# Antibody side chains at the surface of TubR

The target was TubR, a DNA-binding protein from Priestia. Its binding site combined a helical surface with an acidic tail at the end of the sequence used.

Target sequence: MSDYFEEVMRKLTIEDVSILGWLFQNEANAVFKAIKKSSIADELEYSTANFRKTLNKLEAIHFIGTVTGGKEHKLYLTEYGQQAVQQAIHHGEENEEVEEI

Starting antibody Fv: VH: QVQLVQSGAEVKKPGASVKVSCKASGYTFTSYGINWMRQAPGQGLEWMGWIIKKFNLIKYADKFQGRVTFTLDTSISTAYMELSRLRSDDTAVYYCARDGRGYSFGLAYWGQGTLVTVSS VL: DVVMTQSPLSLPVTLGQPASISCRSSQSVLDLNGDDFLHWYLQKPGQSPQLLIYKASNRASGVPDRFSGSGSGTDFTLKISRVEAEDVGVYYCMQNKLLLYTFGQGTKLEIK

Structure prediction before any mutation:
Amino acid sequence: MSDYFEEVMRKLTIEDVSILGWLFQNEANAVFKAIKKSSIADELEYSTANFRKTLNKLEAIHFIGTVTGGKEHKLYLTEYGQQAVQQAIHHGEENEEVEEI
Amino acid sequence: QVQLVQSGAEVKKPGASVKVSCKASGYTFTSYGINWMRQAPGQGLEWMGWIIKKFNLIKYADKFQGRVTFTLDTSISTAYMELSRLRSDDTAVYYCARDGRGYSFGLAYWGQGTLVTVSS
Amino acid sequence: DVVMTQSPLSLPVTLGQPASISCRSSQSVLDLNGDDFLHWYLQKPGQSPQLLIYKASNRASGVPDRFSGSGSGTDFTLKISRVEAEDVGVYYCMQNKLLLYTFGQGTKLEIK
């Protein structure tokens, strides 16, 4: 788990973390708290293609889940997605270039 | 050296607002979050929330949601905390702090504190 | 929300004697990587808090060997093997698992 998880974490982009962080900030951490895709897209102002690419990545690695069956799909953080937010923000603070001064 | 230098003490009346500044130096300001805490006289530390520019995220502790606002001025590497509708039990020393680098993750860098006194 | 409970809240000690402070969390602070997001601080009189121990057991830079942290999950202990005059102040535990920060009430260490 930790070796694989750390390798996945290293491949996350700022866009990936921003989507996960937005879901965290809005407490979308359970199926019944899931939030419409459009709400996320409006807030972050990604291109449609970049947004879809990012969501497909996050869903494939199981950091987000999708609730279907409504007019529009909704998204939520999995337990792994919640852990990823914590680590990405803390790992961003580990950047040695940032600490050089 | 990472440094956080806060604005000076303030005296406010109930119902007013206060805005405390925290000027950062010694690191890339936008890459790290700034946490805000307060400590009432003779009492413990209370977390108020954090803000990070890198991911455009803000989190307020539930107790302060609706009364506190965090902002950043990245051109001068300064974070701000504004608390509105002040009451006497908001009298406290307010701190900004940044998490440590790497796996140290604790709040390693603290401002010197700003006393805000709310009295009628 | 995670509640952090310290004991004792007041700790008078004789110089040169050991001291021990307990911190308990209402929920596990252990993450998926096996790290405990539990940290210890000392606030000396008139000063800002300073980090002593991060992730349960790791001494921060410049912290003397007489300080040690132990525990995992929900139960944590800070030990001072021999208390010195400079150790006077209030000790706090803090958890920040999932980027939500909670402090214990503080333990005031005084010399008898």
């Amino acid at each position: 788990m930790s070796d694989y998880f750390e390798e996945v974490m290293r491949k996350l982009t700022i866009e990936d973390v921003s989507i996960l962080g937005w879901l965290f900030q809005n407490e979308a951490n359970a199926v019944f708290k899931a939030i419409k895709k459009s709400s996320i897209a409006d807030e972050l102002e990604y291109s449609t293609a970049n947004f879809r690419k990012t969501l497909n990545k996050l869903e494939a690695i199981h950091f987000i889940g999708t609730v279907t069956g409504g007019k529009e799909h909704k998204l939520y953080l999995t337990e792994y997605g919640q852990q990823a937010v914590q680590q990405a923000i803390h790992h961003g603070e580990e950047n040695e270039e940032v600490e050089e001064i | 050296q990472v440094q956080l230098v806060q604005s000076g003490a303030e005296v406010k009346k109930p119902g007013a607002s206060v805005k405390v500044s925290c000027k950062a130096s010694g690191y890339t300001f936008t890459s790290y979050g700034i946490n805000w805490m307060r400590q009432a006289p003779g009492q413990g530390l209370e977390w108020m929330g954090w803000i990070i520019k890198k991911f455009n995220l803000i989190k307020y502790a539930d107790k302060f949601q609706g009364r506190v606002t965090f902002t950043l001025d990245t051109s001068i590497s300064t974070a701000y905390m504004e608390l509105s509708r002040l009451r006497s039990d908001d009298t406290a020393v307010y701190y900004c702090a940044r998490d440590g680098r790497g796996y140290s993750f604790g709040l390693a860098y603290w401002g010197q504190g700003t006393l805000v006194t709310v009295s009628s | 929300d995670v509640v952090m409970t310290q004991s004792p809240l007041s700790l008078p000690v004789t110089l040169g004697q050991p001291a021990s402070i307990s911190c308990r969390s209402s929920q596990s602070v252990l993450d998926l990587n096996g790290d405990d997001f539990l940290h210890w601080y000392l606030q000396k009189p008139g000063q800002s808090p300073q980090l002593l121990i991060y992730k349960a057991s790791n001494r921060a830079s410049g912290v003397p060997d007489r300080f040690s942290g132990s525990g995992s999950g929900t139960d944590f202990t800070l030990k001072i093997s021999r208390v010195e005059a400079e150790d006077v102040g209030v000790y706090y535990c803090m958890q920040n698992k999932l980027l939500l920060y909670t402090f214990g009430q503080g333990t005031k260490l005084e010399i008898k």

Every structure here was predicted, and every binding outcome was inferred from those models rather than measured. The prefixes H: and L: mark the antibody's heavy and light chains, while target residues have no prefix. Numbering is sequential along each chain.

In the starting design, which was the first lead, CDR-H2 covered I14, V17 and I89. CDR-H3 reached H90 and the tail, and the light chain met F24 and the helix carrying Q83 and Q86.

## H:D99→T

H:D99, in CDR-H3, only grazed H90. As a result of the edit to threonine, predicted affinity was neither gained nor lost, and the lead stood.

Threonine rested against H90 and H:Y103 met H91, but H:Y32 lost its hydrogen bond to the E93 backbone. These changes may have cancelled out.

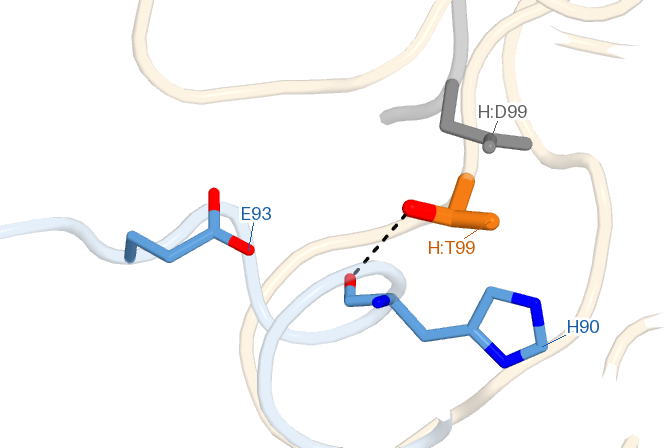
H:D99→T is shown with H90 and E93, with the old side chain gray, the new one orange and target residues blue. Only one of the repeated predictions is pictured each time, with dashes for its possible hydrogen bonds; a bond that most other predictions lack is treated as absent in the text.

## H:F55→Y

H:F55, in CDR-H2, lay against the hydrophobic residues I14, V17 and I89. Following the edit to tyrosine, the target was predicted to be bound better, and this mutant became the current lead.

The ring kept the same partners. Elsewhere, H:Y109 gained contact with I101, and H:Y32 lost its bond to the E93 backbone. A hydroxyl may suit the patch's exposed edge, but the local contacts did not explain the gain.

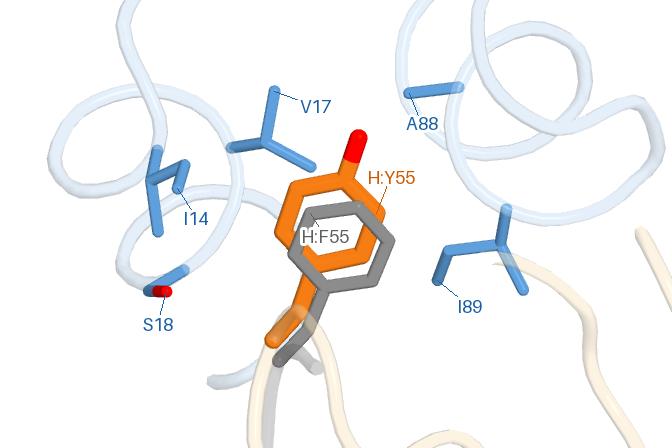
H:F55→Y is shown with I14, V17, S18, A88 and I89.

## H:G100→A/L:L32→W

H:G100, in CDR-H3, brushed H90 and I101. L:L32, in CDR-L1, touched E79, Y80 and Q83, and its backbone hydrogen-bonded to Q83. The pair of edits was evaluated for its effect on binding, and the computed call was neutral. Neither was kept.

Alanine settled against I101, while H:S31 and H:Y32 bonded to the tail. Tryptophan lacked the E79 contact, however, and CDR-L1 lost hydrogen bonds to Q83 and Q87. Gains in one region plausibly offset losses in another.

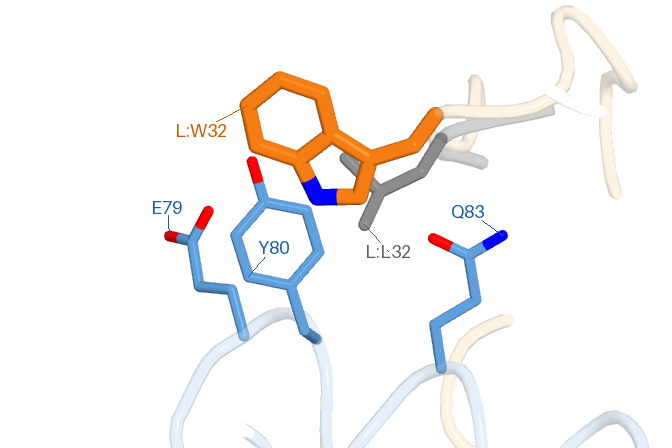
L:L32→W is shown with E79, Y80 and Q83.

## H:Y103→G

H:Y103, in CDR-H3, leaned on Q87. Once glycine was in the sequence, expected affinity was essentially unchanged, so tyrosine stayed.

Glycine formed a backbone-to-backbone hydrogen bond with H90. Its flexibility may have allowed that bond to compensate for the missing ring.

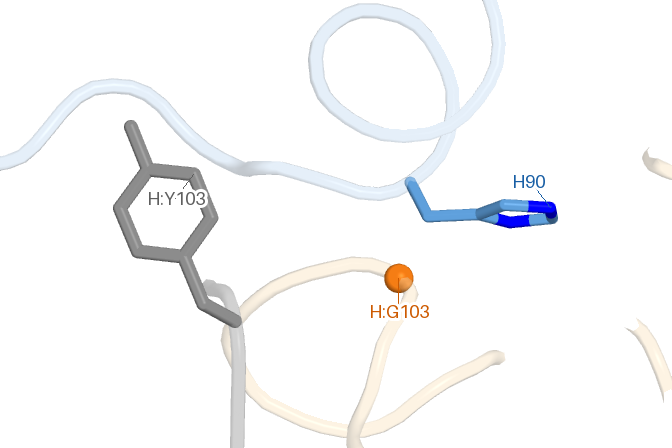
H:Y103→G is shown with H90, with the old binder laid onto the new pose.

## H:D99→E

H:D99 made only slight contact with H90. Lengthening it to glutamate was predicted to be neutral for binding relative to the current lead, and the edit was dropped.

Glutamate lay against H90 and hydrogen-bonded to it, and the L:N96 backbone bonded to Q86. Losing the lead's salt bridge from H:K54 to E93, along with the contact from H:Y109 to I101, may have erased any benefit.

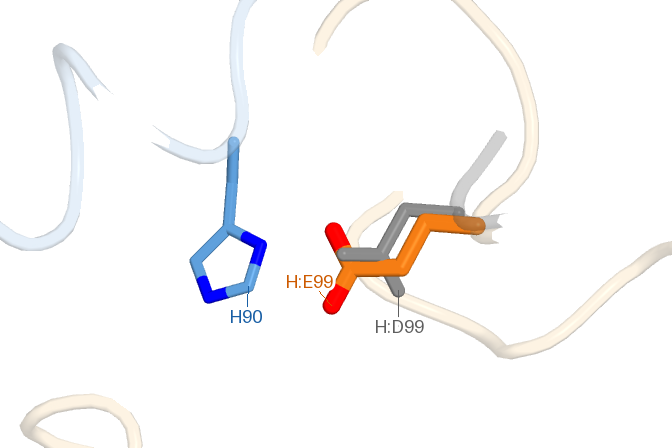
H:D99→E is shown beside H90.

## L:L99→K/L:Y101→F

In CDR-L3, L:L99 nestled among F24, V85, Q86, I89 and H90, while L:Y101 hydrogen-bonded to H90. Compared with the current lead, the mutant carrying both edits showed a large loss of predicted affinity and was discarded.

It could not be placed reliably on the target, so its contacts were unknown. Lysine would put a charge in largely hydrophobic surroundings, and phenylalanine lacks tyrosine's hydrogen-bonding hydroxyl. Either or both could have caused the loss.

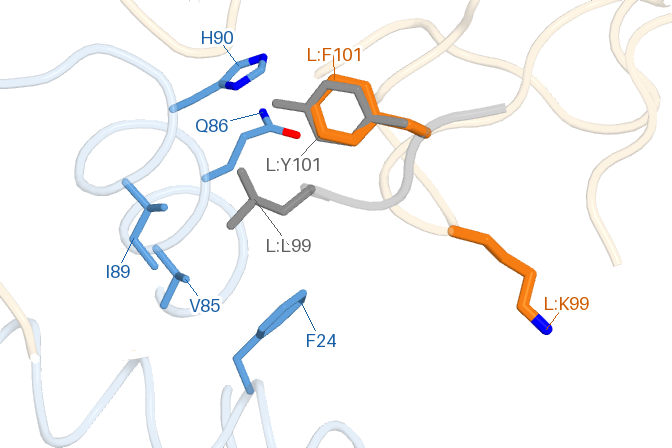
L:L99→K/L:Y101→F is laid onto the earlier design's pose beside F24, V85, Q86, I89 and H90.

## H:G102→N

H:G102, in CDR-H3, skimmed H91. The edit to asparagine resulted in neither a gain nor a loss of modelled affinity, and glycine remained.

Asparagine only brushed E94 and E97, apparently finding no firm partner for its amide. H:R101 picked up E97, while H:Y109 let go of I101.

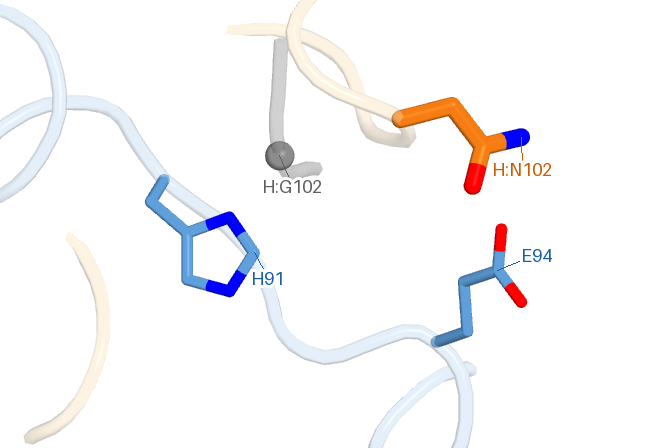
H:G102→N is shown with H91 and E94.

## H:Y55→W

H:Y55 covered I14, V17 and I89. Following the edit to tryptophan, the target was expected to be bound less well than by the current lead, so tyrosine was retained.

Tryptophan held V17 and I89 but lost I14, and neighboring H:K54 lost its salt bridge to E93. New contacts from L:N33 to S2 and E6 apparently did not compensate. The fused rings probably fitted this patch less well than a single ring.

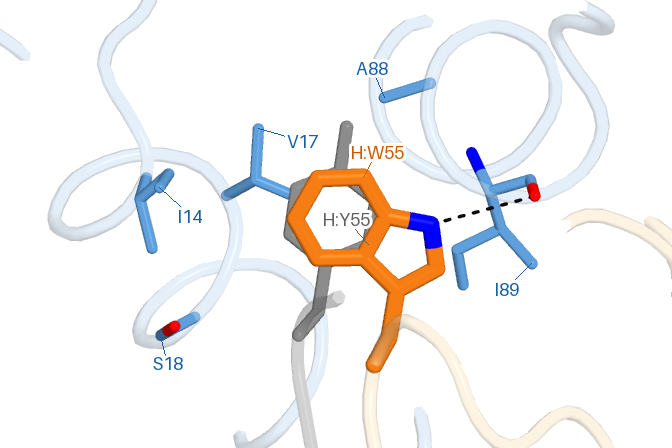
H:Y55→W is shown with I14, V17, S18, A88 and I89.

## L:S61→Y

L:S61, in CDR-L2, touched I101, and their backbones shared a hydrogen bond. When tyrosine was evaluated here, the predicted effect on binding was neutral, and serine stayed.

Tyrosine found no lasting target contact, and the L:L32 backbone lost its bond to Q83. The hold on the target's last residue may have been worth little, since chain ends are often mobile.

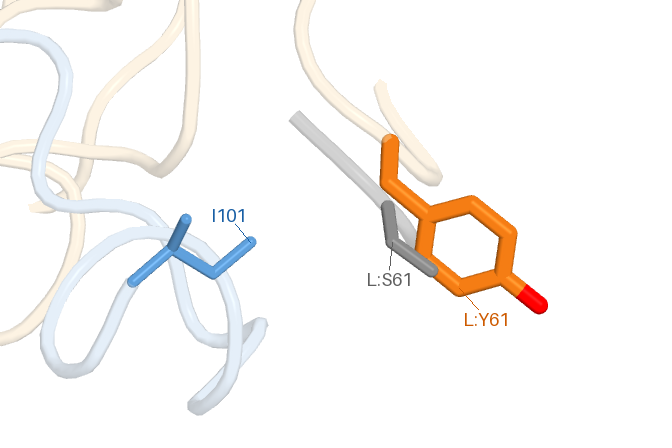
L:S61→Y is shown with I101.

## H:S31→N

H:S31, in CDR-H1, lightly touched G92. With asparagine in the sequence, computed affinity was about the same, and the edit was not carried forward.

Asparagine hydrogen-bonded to E93. An exposed bond like this competes with water, which may explain its small effect.

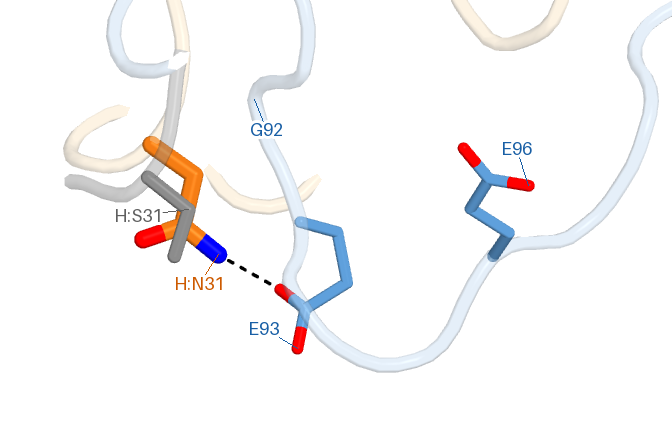
H:S31→N is shown with G92, E93 and E96.

## H:I58→T/L:K97→N

H:I58, in CDR-H2, bonded to Q25 through its backbone, and L:K97, in CDR-L3, grazed Q86. Together the edits were predicted to be beneficial for binding, and this mutant became the current lead.

Threonine preserved the backbone bond, while asparagine added a hydrogen bond to Q86. H:S31 gained contact with E93, and L:L98 lost contact with Q82. A short amide plausibly suited Q86 better than a long, charged lysine, although neither edit was tested alone.

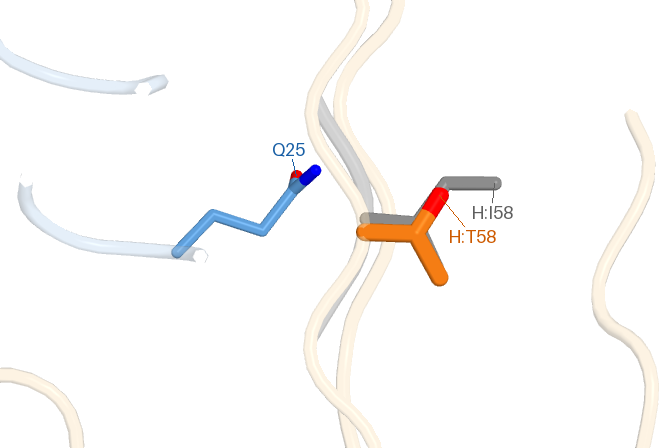
H:I58→T is shown beside Q25.

## H:Y103→L/L:F37→L

In the current lead, H:Y103 lay against Q86 and H90, and L:F37, in CDR-L1, also met Q86. By comparison, the double-leucine mutant showed a loss of predicted affinity and was set aside.

H:L103 had no stable target partner, and L:L37 scarcely reached Q86. Hydrogen bonds from H:D99 to H90 and from H:Y109 to E99 vanished, although H:G102 gained a backbone bond to H91 and L:N96 met H90. The earlier tolerance of H:Y103→G suggested that losing the L:F37 ring mattered, but leucine at H:103 could have carried its own cost.

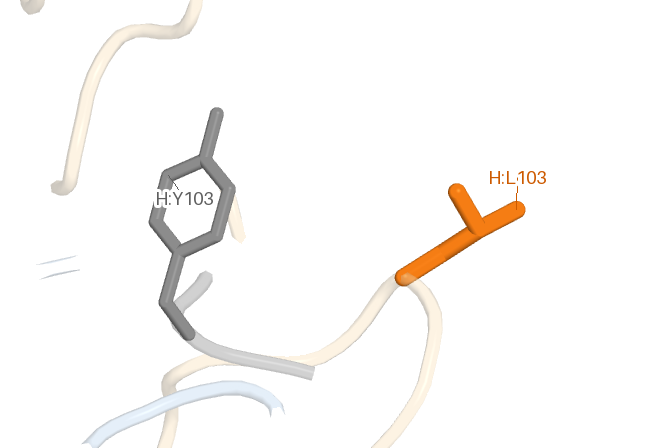
H:Y103→L is shown with the old binder laid onto the new pose and no target residue near enough to draw.

## H:G102→S/L:N97→K

H:G102 brushed H90 and H91, while L:N97 hydrogen-bonded to Q86. As a result of the two edits, modelled affinity fell, and the lead was unchanged.

Serine only skimmed H90, and lysine gave up the Q86 bond. H:T28 also lost its bond to E96, and L:S61 released I101. This again pointed toward asparagine at L:97, though serine may also have restricted CDR-H3.

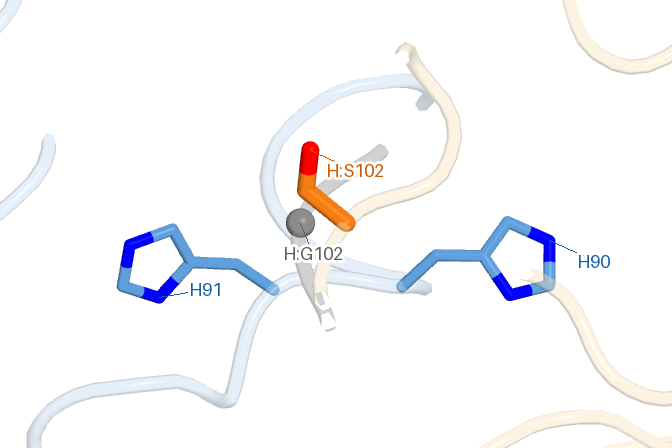
H:G102→S is shown with H90 and H91.

## H:G33→P

H:G33, in CDR-H1, had no consistent contact with the target. Following the edit to proline, binding was predicted to be better, and this mutant became the current lead.

Proline rested against I89, while hydrogen bonds from H:Y109 to E99 and from L:S61 to I101 were lost. Its ring probably extended the hydrophobic cover over I89 and may also have stiffened the loop.

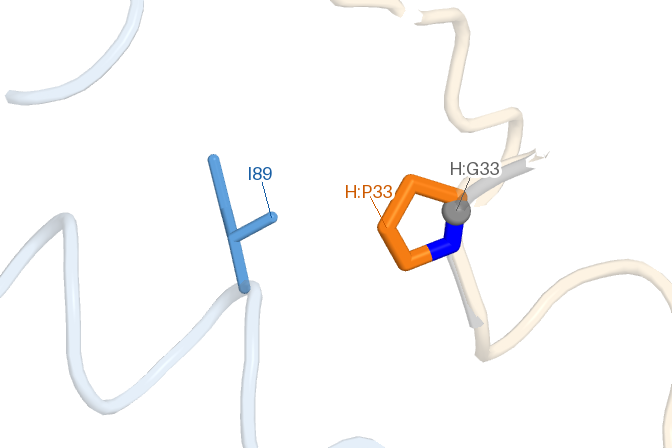
H:G33→P is shown beside I89.

## H:Y103→G with H:P33 present

H:Y103 now touched H91 and hydrogen-bonded to E94. Glycine was evaluated in this background, and the computed call on binding was neutral, so tyrosine stayed.

Glycine only grazed H91, and H:F105 lost contact with H90. The tyrosine's partners had shifted from lead to lead, suggesting that it was not a fixed anchor.

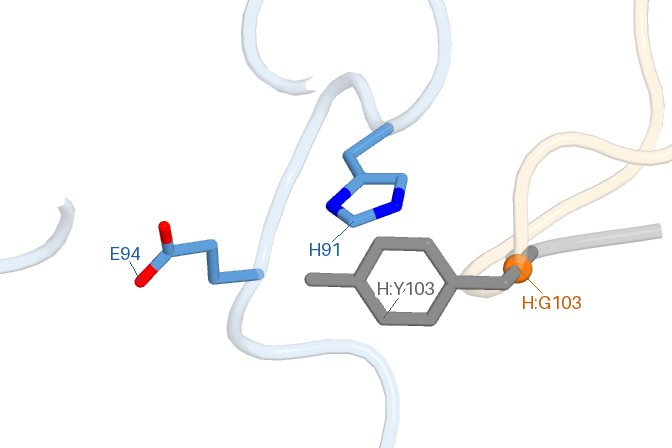
H:Y103→G is shown with H91 and E94.

## The resulting design

The best design carried H:G33→P/H:F55→Y/H:I58→T/L:K97→N. Its predicted binding was far better than that of the start, and its interface was modelled with moderate confidence.

Final sequence: VH: QVQLVQSGAEVKKPGASVKVSCKASGYTFTSYPINWMRQAPGQGLEWMGWIIKKYNLTKYADKFQGRVTFTLDTSISTAYMELSRLRSDDTAVYYCARDGRGYSFGLAYWGQGTLVTVSS VL: DVVMTQSPLSLPVTLGQPASISCRSSQSVLDLNGDDFLHWYLQKPGQSPQLLIYKASNRASGVPDRFSGSGSGTDFTLKISRVEAEDVGVYYCMQNNLLLYTFGQGTKLEIK

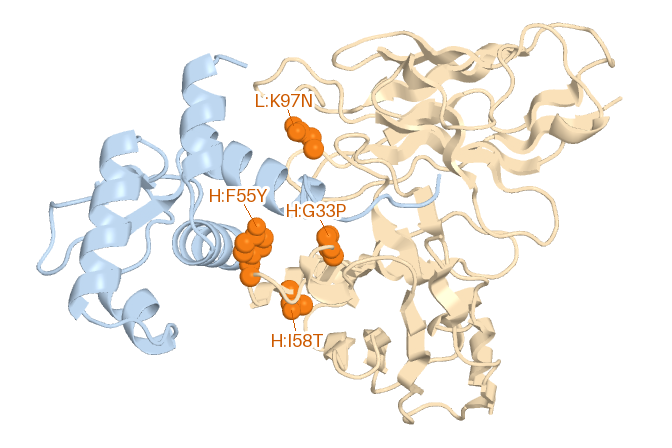
The whole final complex is shown with the target pale blue, the binder pale orange and side chains that differ from the start as orange spheres.

## What TubR wanted from a binder

The predictions favored close hydrophobic cover around I89. Proline at H:33 and tyrosine at H:55 each helped as single edits, with the tyrosine also spanning I14, V17 and A88 in the final model. H:W50 and L:L99 completed that cover, the leucine reaching F24 and V85 as well.

The target's glutamines were matched by polar partners: L:D31 at Q83, L:N33 at Q87 and the H:T58 backbone at Q25. Around Q86, the predictions favored a short amide at L:97 and an aromatic ring at L:37, although both preferences rested on paired edits. H:K59 supplied a positive charge opposite E27, an interaction no mutant tested.

Added contacts with the acidic tail brought no consistent predicted benefit, and single edits at H:31, H:99, H:102, H:103 and L:61 changed little. The models argued against tryptophan at H:55, leucines replacing the H:103 and L:37 rings together, and serine at H:102 combined with lysine at L:97. Above all, they argued against placing a lysine at L:99 while removing the L:Y101 hydroxyl.